Fitting a minibinder to a MogA/MoaB protein

A surface that mixes exposed hydrocarbon with polar and charged groups poses an awkward problem. A binder gains by covering the greasy parts, but each polar group it covers loses water and may need a new partner. Our site is such a surface, on a MogA/MoaB family molybdenum cofactor biosynthesis protein from Methanobrevibacter. All structures here are computed, so every effect on binding is a prediction, not a measurement.

The target sequence: MGSKTTKEHQNESSENITCGIITLSDSRDINEDLSGDYIEKEIEKRYVLKSRKIIKDEKTYLIDTIEDMIAENIDVILTNGGTGLSARDITVESVEELFDKKIDGFGEIFRNQSYIEIGSGALLSRATAGVYKKCCIFSMPGSPNAVKTAINIIIDELPHIVHHAQK

The starting minibinder, 67 residues long: SAAQKRAIYETAKAVEADYERIEAEEGEVSPETFAALLQRLADVGYNGGPMISINDVRALIEIIENQ

Each variant puts one or more substitutions into the best binder so far, called the reference, and is compared with it.

Variant 1. K5L replaces a lysine in the binder's first helix that rests against target Leu34. With K5L in place, predicted binding falls sharply. The variant has no reliable modeled pose, so contacts cannot explain the loss. Leucine looks like a natural partner for another leucine, but the lysine's charge or reach may matter more.

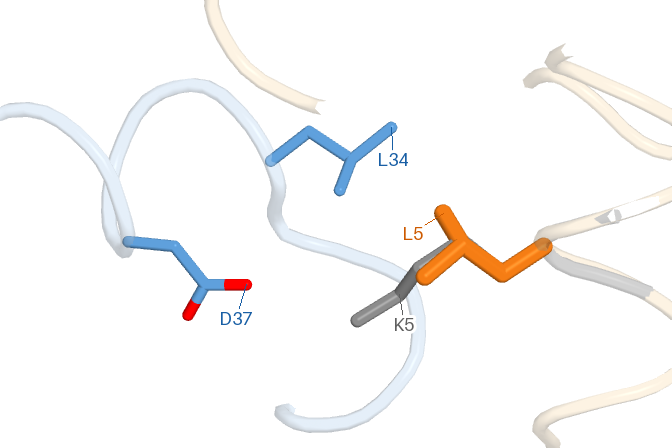
K5L laid onto the earlier design's pose near target Leu34 and Asp37, with the old side chain gray, the new one orange and target residues blue. These views use one predicted model apiece and draw its polar contacts as dashes; the text goes by what most predictions agree on, which may be fewer bonds.

Variant 2. N47E changes a loop asparagine that touches target Ser27, Arg28 and Glu32, hydrogen bonding to Glu32 and the Ser27 backbone. The N47E variant is one to drop, as it is predicted to bind worse. The glutamate keeps only some packing against Ser27. Its side chain cannot donate hydrogen bonds as an amide does, and Glu32 probably repels it.

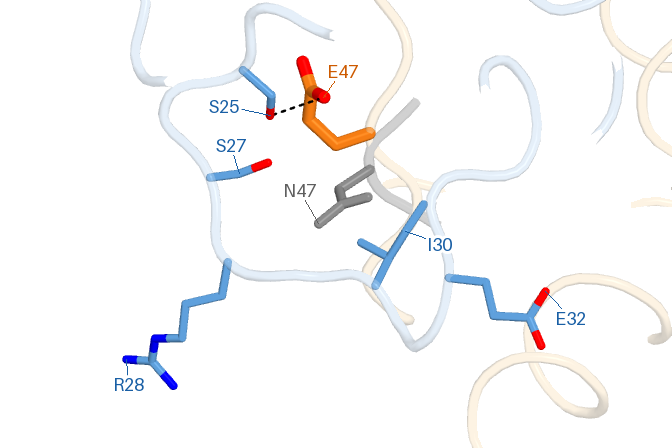
N47E with target Ser27, Arg28 and Glu32.

Variant 3. P50D, D56Y, I63M and Q67F arrive together. The binder's loop residue Pro50 grazes target Ser143, and its terminal Gln67 hydrogen bonds to target Asp37. On binder helix 3, Asp56 hydrogen bonds to target Ser143 and the Asn145 backbone, while Ile63 lies against target Leu34, Tyr38 and Pro144. Relative to the reference, the set is predicted to disfavor complex formation. No dependable pose emerges. Losing the aspartate's hydrogen bonds is a plausible cause, but no substitution can be blamed individually.

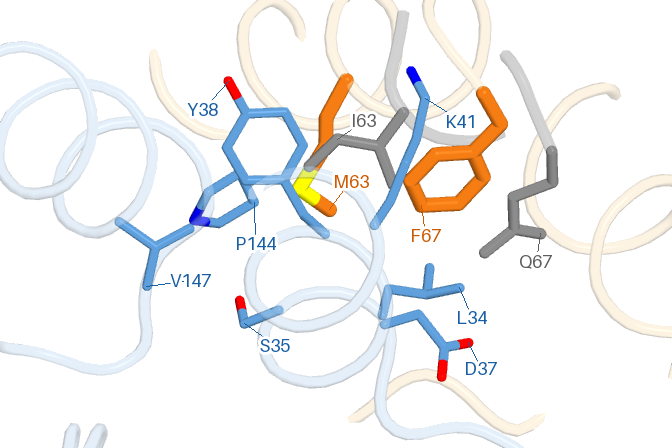
I63M and Q67F with target Leu34, Asp37, Tyr38 and Pro144.

Variant 4. I52K puts a charge on a loop position that just brushes target Ile118. With I52K in place, computed binding falls. The binder cannot be placed with confidence, leaving the cause open. Perhaps lysine is poorly suited to the nonpolar neighborhood of target Ile118 and Leu124.

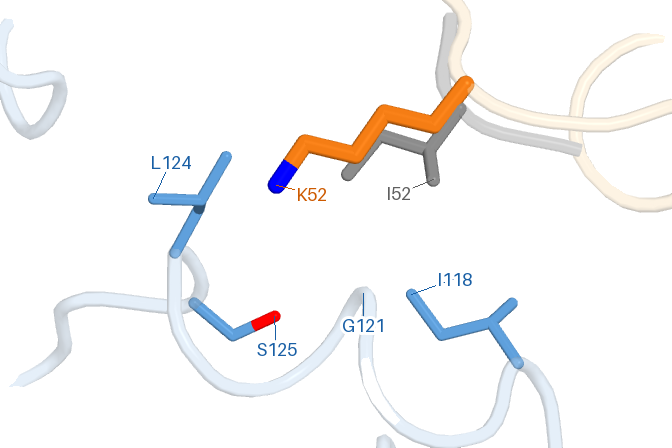
I52K with target Ile118 and Leu124.

Variant 5. N47E returns alongside G48T, N55A and A59G. In the binder's loop, Asn47 meets target Ser27, Arg28 and Glu32, and Gly48 skims Arg28. On helix 3, Asn55 lightly touches target Glu117 and Asn145, and Ala59 sits against target Pro144 and Asn145. This variant brings no clear predicted gain or loss, so the starting design remains the reference. Glu47 hydrogen bonds to target Ser25 and Ala55 meets target Asn145, while Thr48 has no lasting contact and Gly59 only faint ones. Since N47E alone is unfavorable, the other substitutions may collectively offset it.

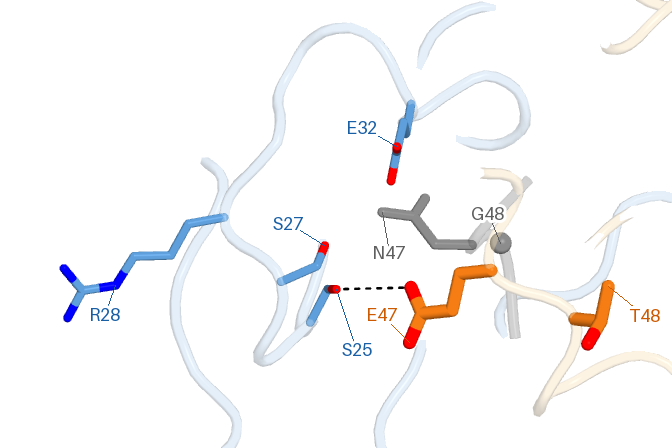
N47E and G48T with target Ser25, Ser27, Arg28 and Glu32.

Variant 6. N55L replaces the helix 3 asparagine that hardly reaches target Glu117 and Asn145. Relative to the reference, N55L is predicted to favor complex formation strongly, and it is carried forward. Leucine packs against both residues, and binder Asp56 takes up contact with target Pro144 as binder Leu60 loses it. Even polar side chains have carbon stems, which leucine probably covers. It also favors a helix more than asparagine does, which may steady this segment.

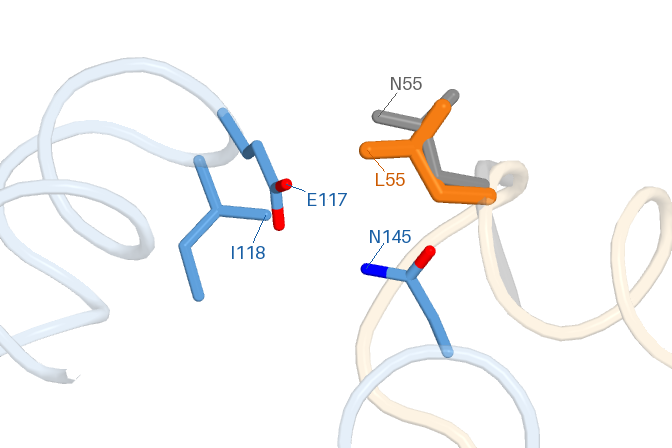
N55L with target Glu117, Ile118 and Asn145.

Variant 7. L55N, D56N, A59Y and L60M rework helix 3. Leu55 touches target Glu117 and Asn145, Asp56 and Ala59 cover the target stretch from Ser143 to Asn145, and Leu60 meets target Leu34. With these in place, predicted binding falls steeply. There is no trustworthy pose to inspect. Undoing the leucine at 55 likely costs something, and tyrosine may crowd the alanine's space, but the effects cannot be separated.

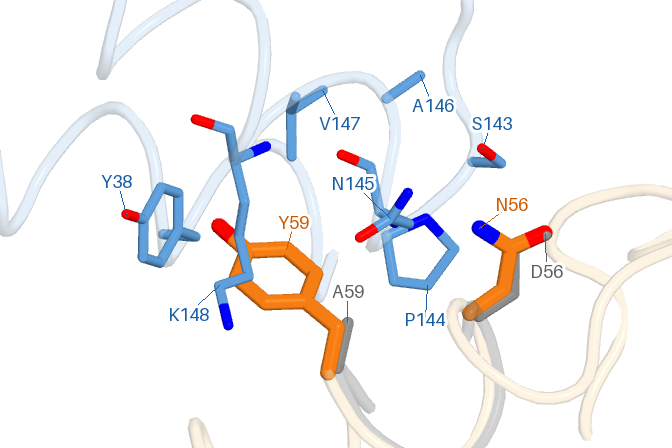
D56N and A59Y laid onto the earlier design's pose, with target Ser143, Pro144, Asn145 and Lys148.

Variant 8. S53T adds a methyl group to a loop serine at the fringe of target Ile118. The S53T variant is predicted to bind about as well as the reference and is set aside. Threonine does settle against Ile118, but the added contact is apparently too modest to matter.

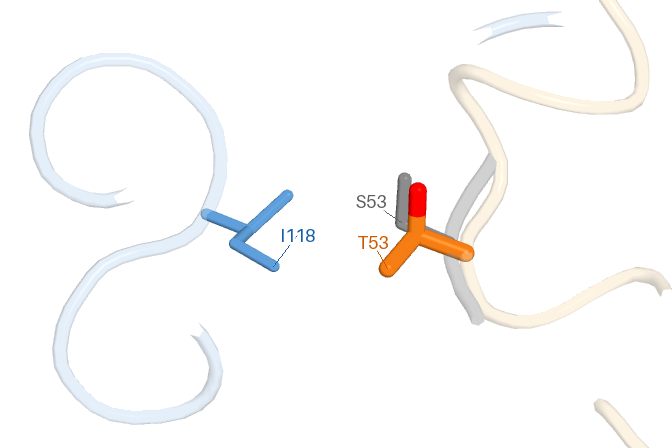
S53T with target Ile118.

Variant 9. D56E lengthens the helix 3 aspartate that touches target Pro144 and hydrogen bonds to target Ser143 and the Asn145 backbone. Relative to the reference, D56E seems to strongly disfavor the modeled complex. Glutamate keeps those hydrogen bonds, yet contacts shuffle around it. Some are gained, but binder Leu55 loses target Asn145 and binder Gln67 loses its bond to target Asp37. Reaching the same partners with a longer, floppier side chain may strain the fit.

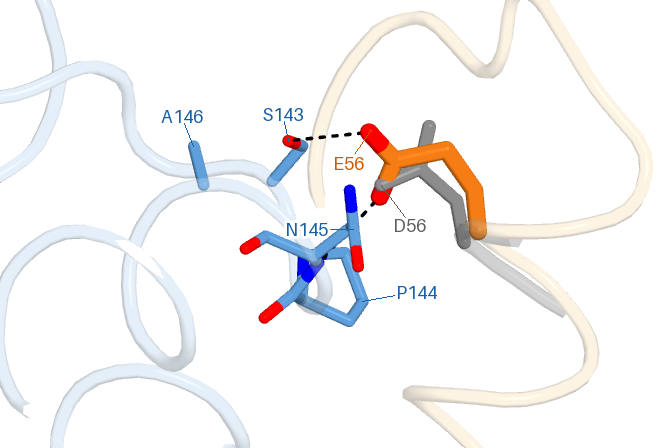
D56E with target Ser143, Pro144 and Asn145.

Variant 10. Q4K in helix 1 joins N47K, I52Y and S53T in the loop. Gln4 and Ile52 have no persistent target contact in the reference, Asn47 hydrogen bonds to target Ser27 and Glu32, and Ser53 grazes target Ile118. With all four in place, predicted binding rises, and this becomes the reference. Lys4 forms a salt bridge with target Glu32, Lys47 leans on that same glutamate, and Tyr52 meets target Ser143. Thr53 only brushes Ile118. Complementary charge and the aromatic ring could both contribute, though neither is tested alone.

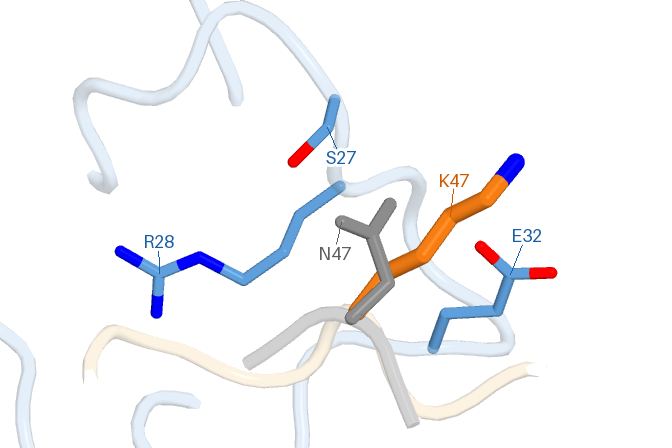
N47K with target Ser27, Arg28 and Glu32.

Variant 11. P50F replaces a loop proline that now nestles against target Gly142 and Ser143. The P50F variant is dropped, with weaker binding predicted. Despite its size, phenylalanine scarcely reaches Ser143, and a new salt bridge from binder Lys47 to target Glu32 does not make up the difference. Proline's compact, rigid ring may help shape the loop.

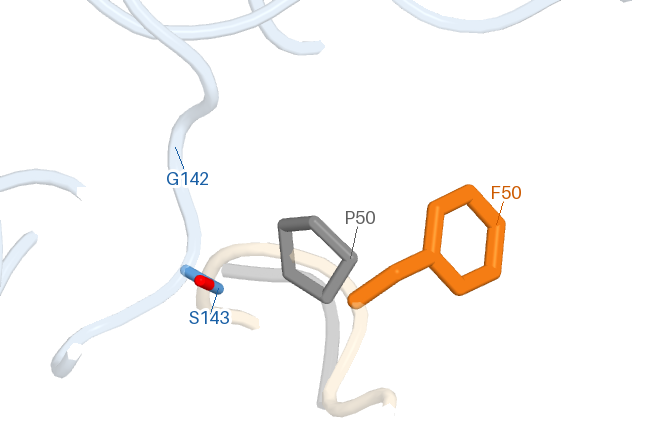
P50F with target Gly142 and Ser143.

Variant 12. I63V trims a carbon from the helix 3 isoleucine lying against target Tyr38 and Pro144. Relative to the reference, I63V is expected to disfavor complex formation heavily. Valine touches target Leu34 and Tyr38 but no longer Pro144, suggesting that isoleucine's shape is needed to span the two rings.

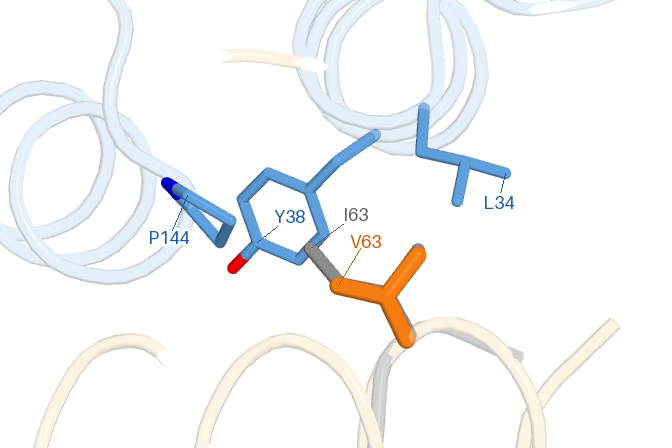
I63V with target Leu34, Tyr38 and Pro144.

Variant 13. I63R puts a long, charged side chain in the same spot by target Tyr38 and Pro144. With I63R in place, computed binding falls sharply. Arginine keeps Tyr38 and hydrogen bonds to the backbone of target Leu34, but it too loses Pro144. The new bond probably cannot repay the lost packing and the cost of bringing a charge into a greasy patch.

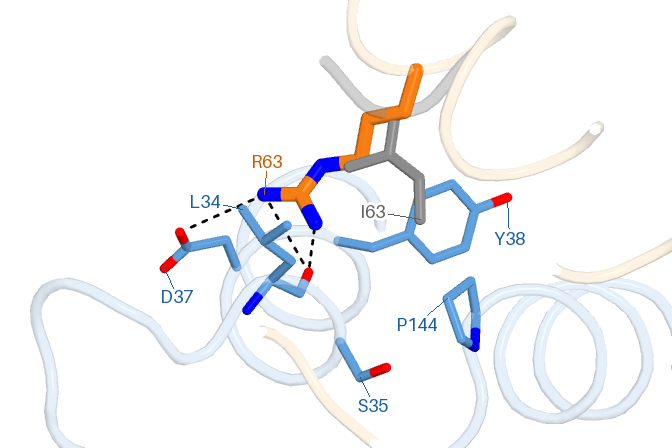
I63R with target Leu34, Tyr38 and Pro144.

Variant 14. L55K swaps the leucine resting on target Glu117 and Asn145 for a positive side chain. The L55K variant is predicted to bind worse and is discarded. Lysine lies along Glu117 without forming a salt bridge to it, and the Asn145 contact disappears. Nonpolar coverage appears to be worth more here than an opposite charge.

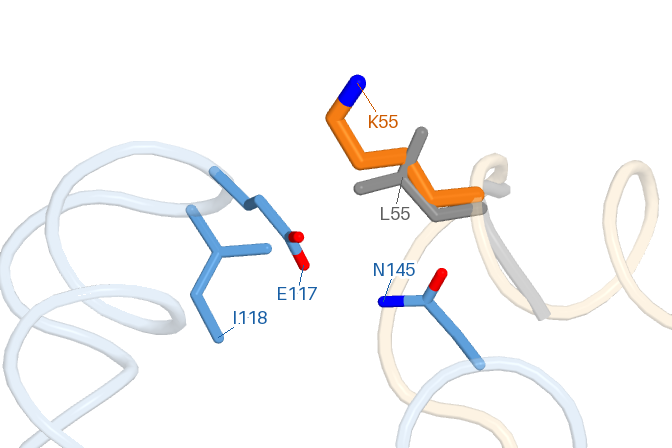
L55K with target Glu117, Ile118 and Asn145.

Variant 15. G48T, now alone, replaces a loop glycine whose backbone hydrogen bonds to target Arg28. Relative to the reference, G48T is predicted to favor complex formation, and it is kept. Threonine finds no stable partner on the target, but the pose shifts. Binder Met51 moves from target Pro144 to Leu124, binder Tyr52 picks up Pro144, and binder Pro50 leaves target Gly142 and Ser143. The benefit is probably indirect, with a branched residue restricting the loop to a more useful shape.

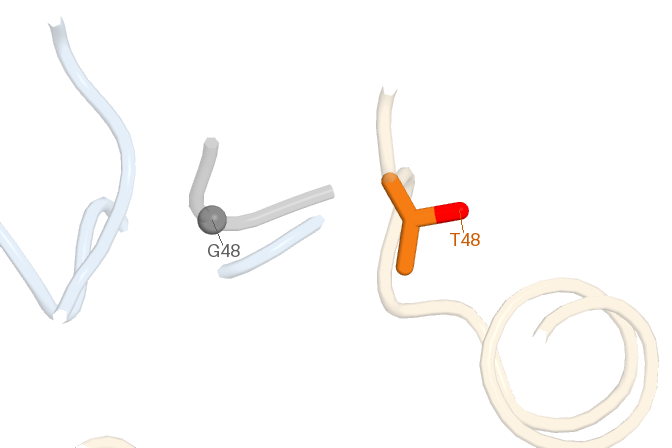
G48T, with the old binder laid onto the new pose and no target residue close enough to draw.

Variant 16. A59N enlarges the helix 3 alanine tucked against target Pro144 and Asn145. With A59N in place, predicted binding falls. Asparagine retains that packing and adds hydrogen bonds to target Asn145 and Lys148, so the contacts do not explain the loss. Crowding, or the cost of stripping water from the amide, may outweigh the new bonds.

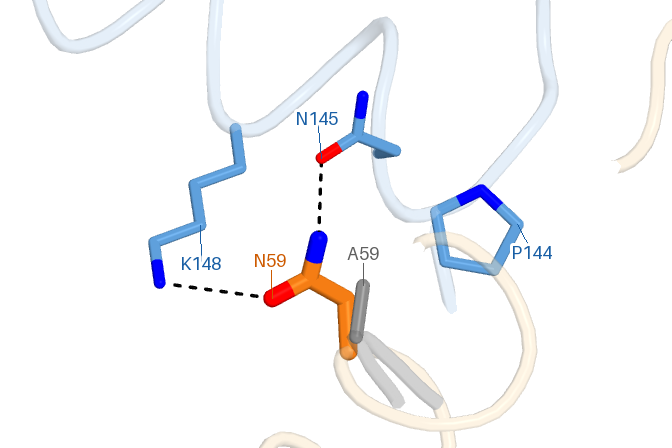
A59N with target Pro144, Asn145 and Lys148.

The best design is variant 15, which carries Q4K, N47K, G48T, I52Y, S53T and N55L. Its interface is modeled with confidence, and it is predicted to bind far better than the start.

Its sequence: SAAKKRAIYETAKAVEADYERIEAEEGEVSPETFAALLQRLADVGYKTGPMYTILDVRALIEIIENQ

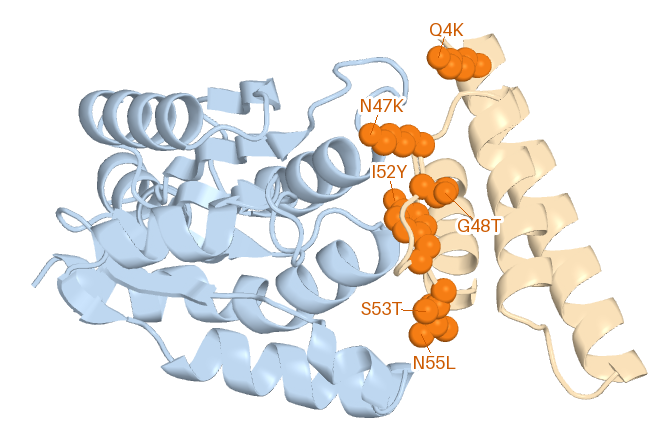
The final complex, with the target pale blue, the binder pale orange and side chains that differ from the start as orange spheres.

What does this target want? The predictions favor an interface carried by binder helix 3. That means leucine at 55 against target Glu117 and Asn145, a short aspartate at 56 for target Ser143 and the Asn145 backbone, a small alanine at 59, and isoleucine at 63 across target Tyr38 and Pro144. Around these, binder Tyr46, Leu60 and Ile64 cover target Leu34, and binder Glu62 pairs with target Lys148, though none is tested alone.

In the binder's loop, the predictions favor threonine over glycine at 48 and, in the pose tested, proline over phenylalanine at 50. Tyrosine at 52 and lysines at 4 and 47 are favored as part of a group. The predictions argue against leucine at 5, glutamate at 47 or 56, a larger side chain at 59, a shorter one at 63, and positive charge at 52, 55 or 63. On this surface, a close fit appears to count for more than an extra hydrogen bond.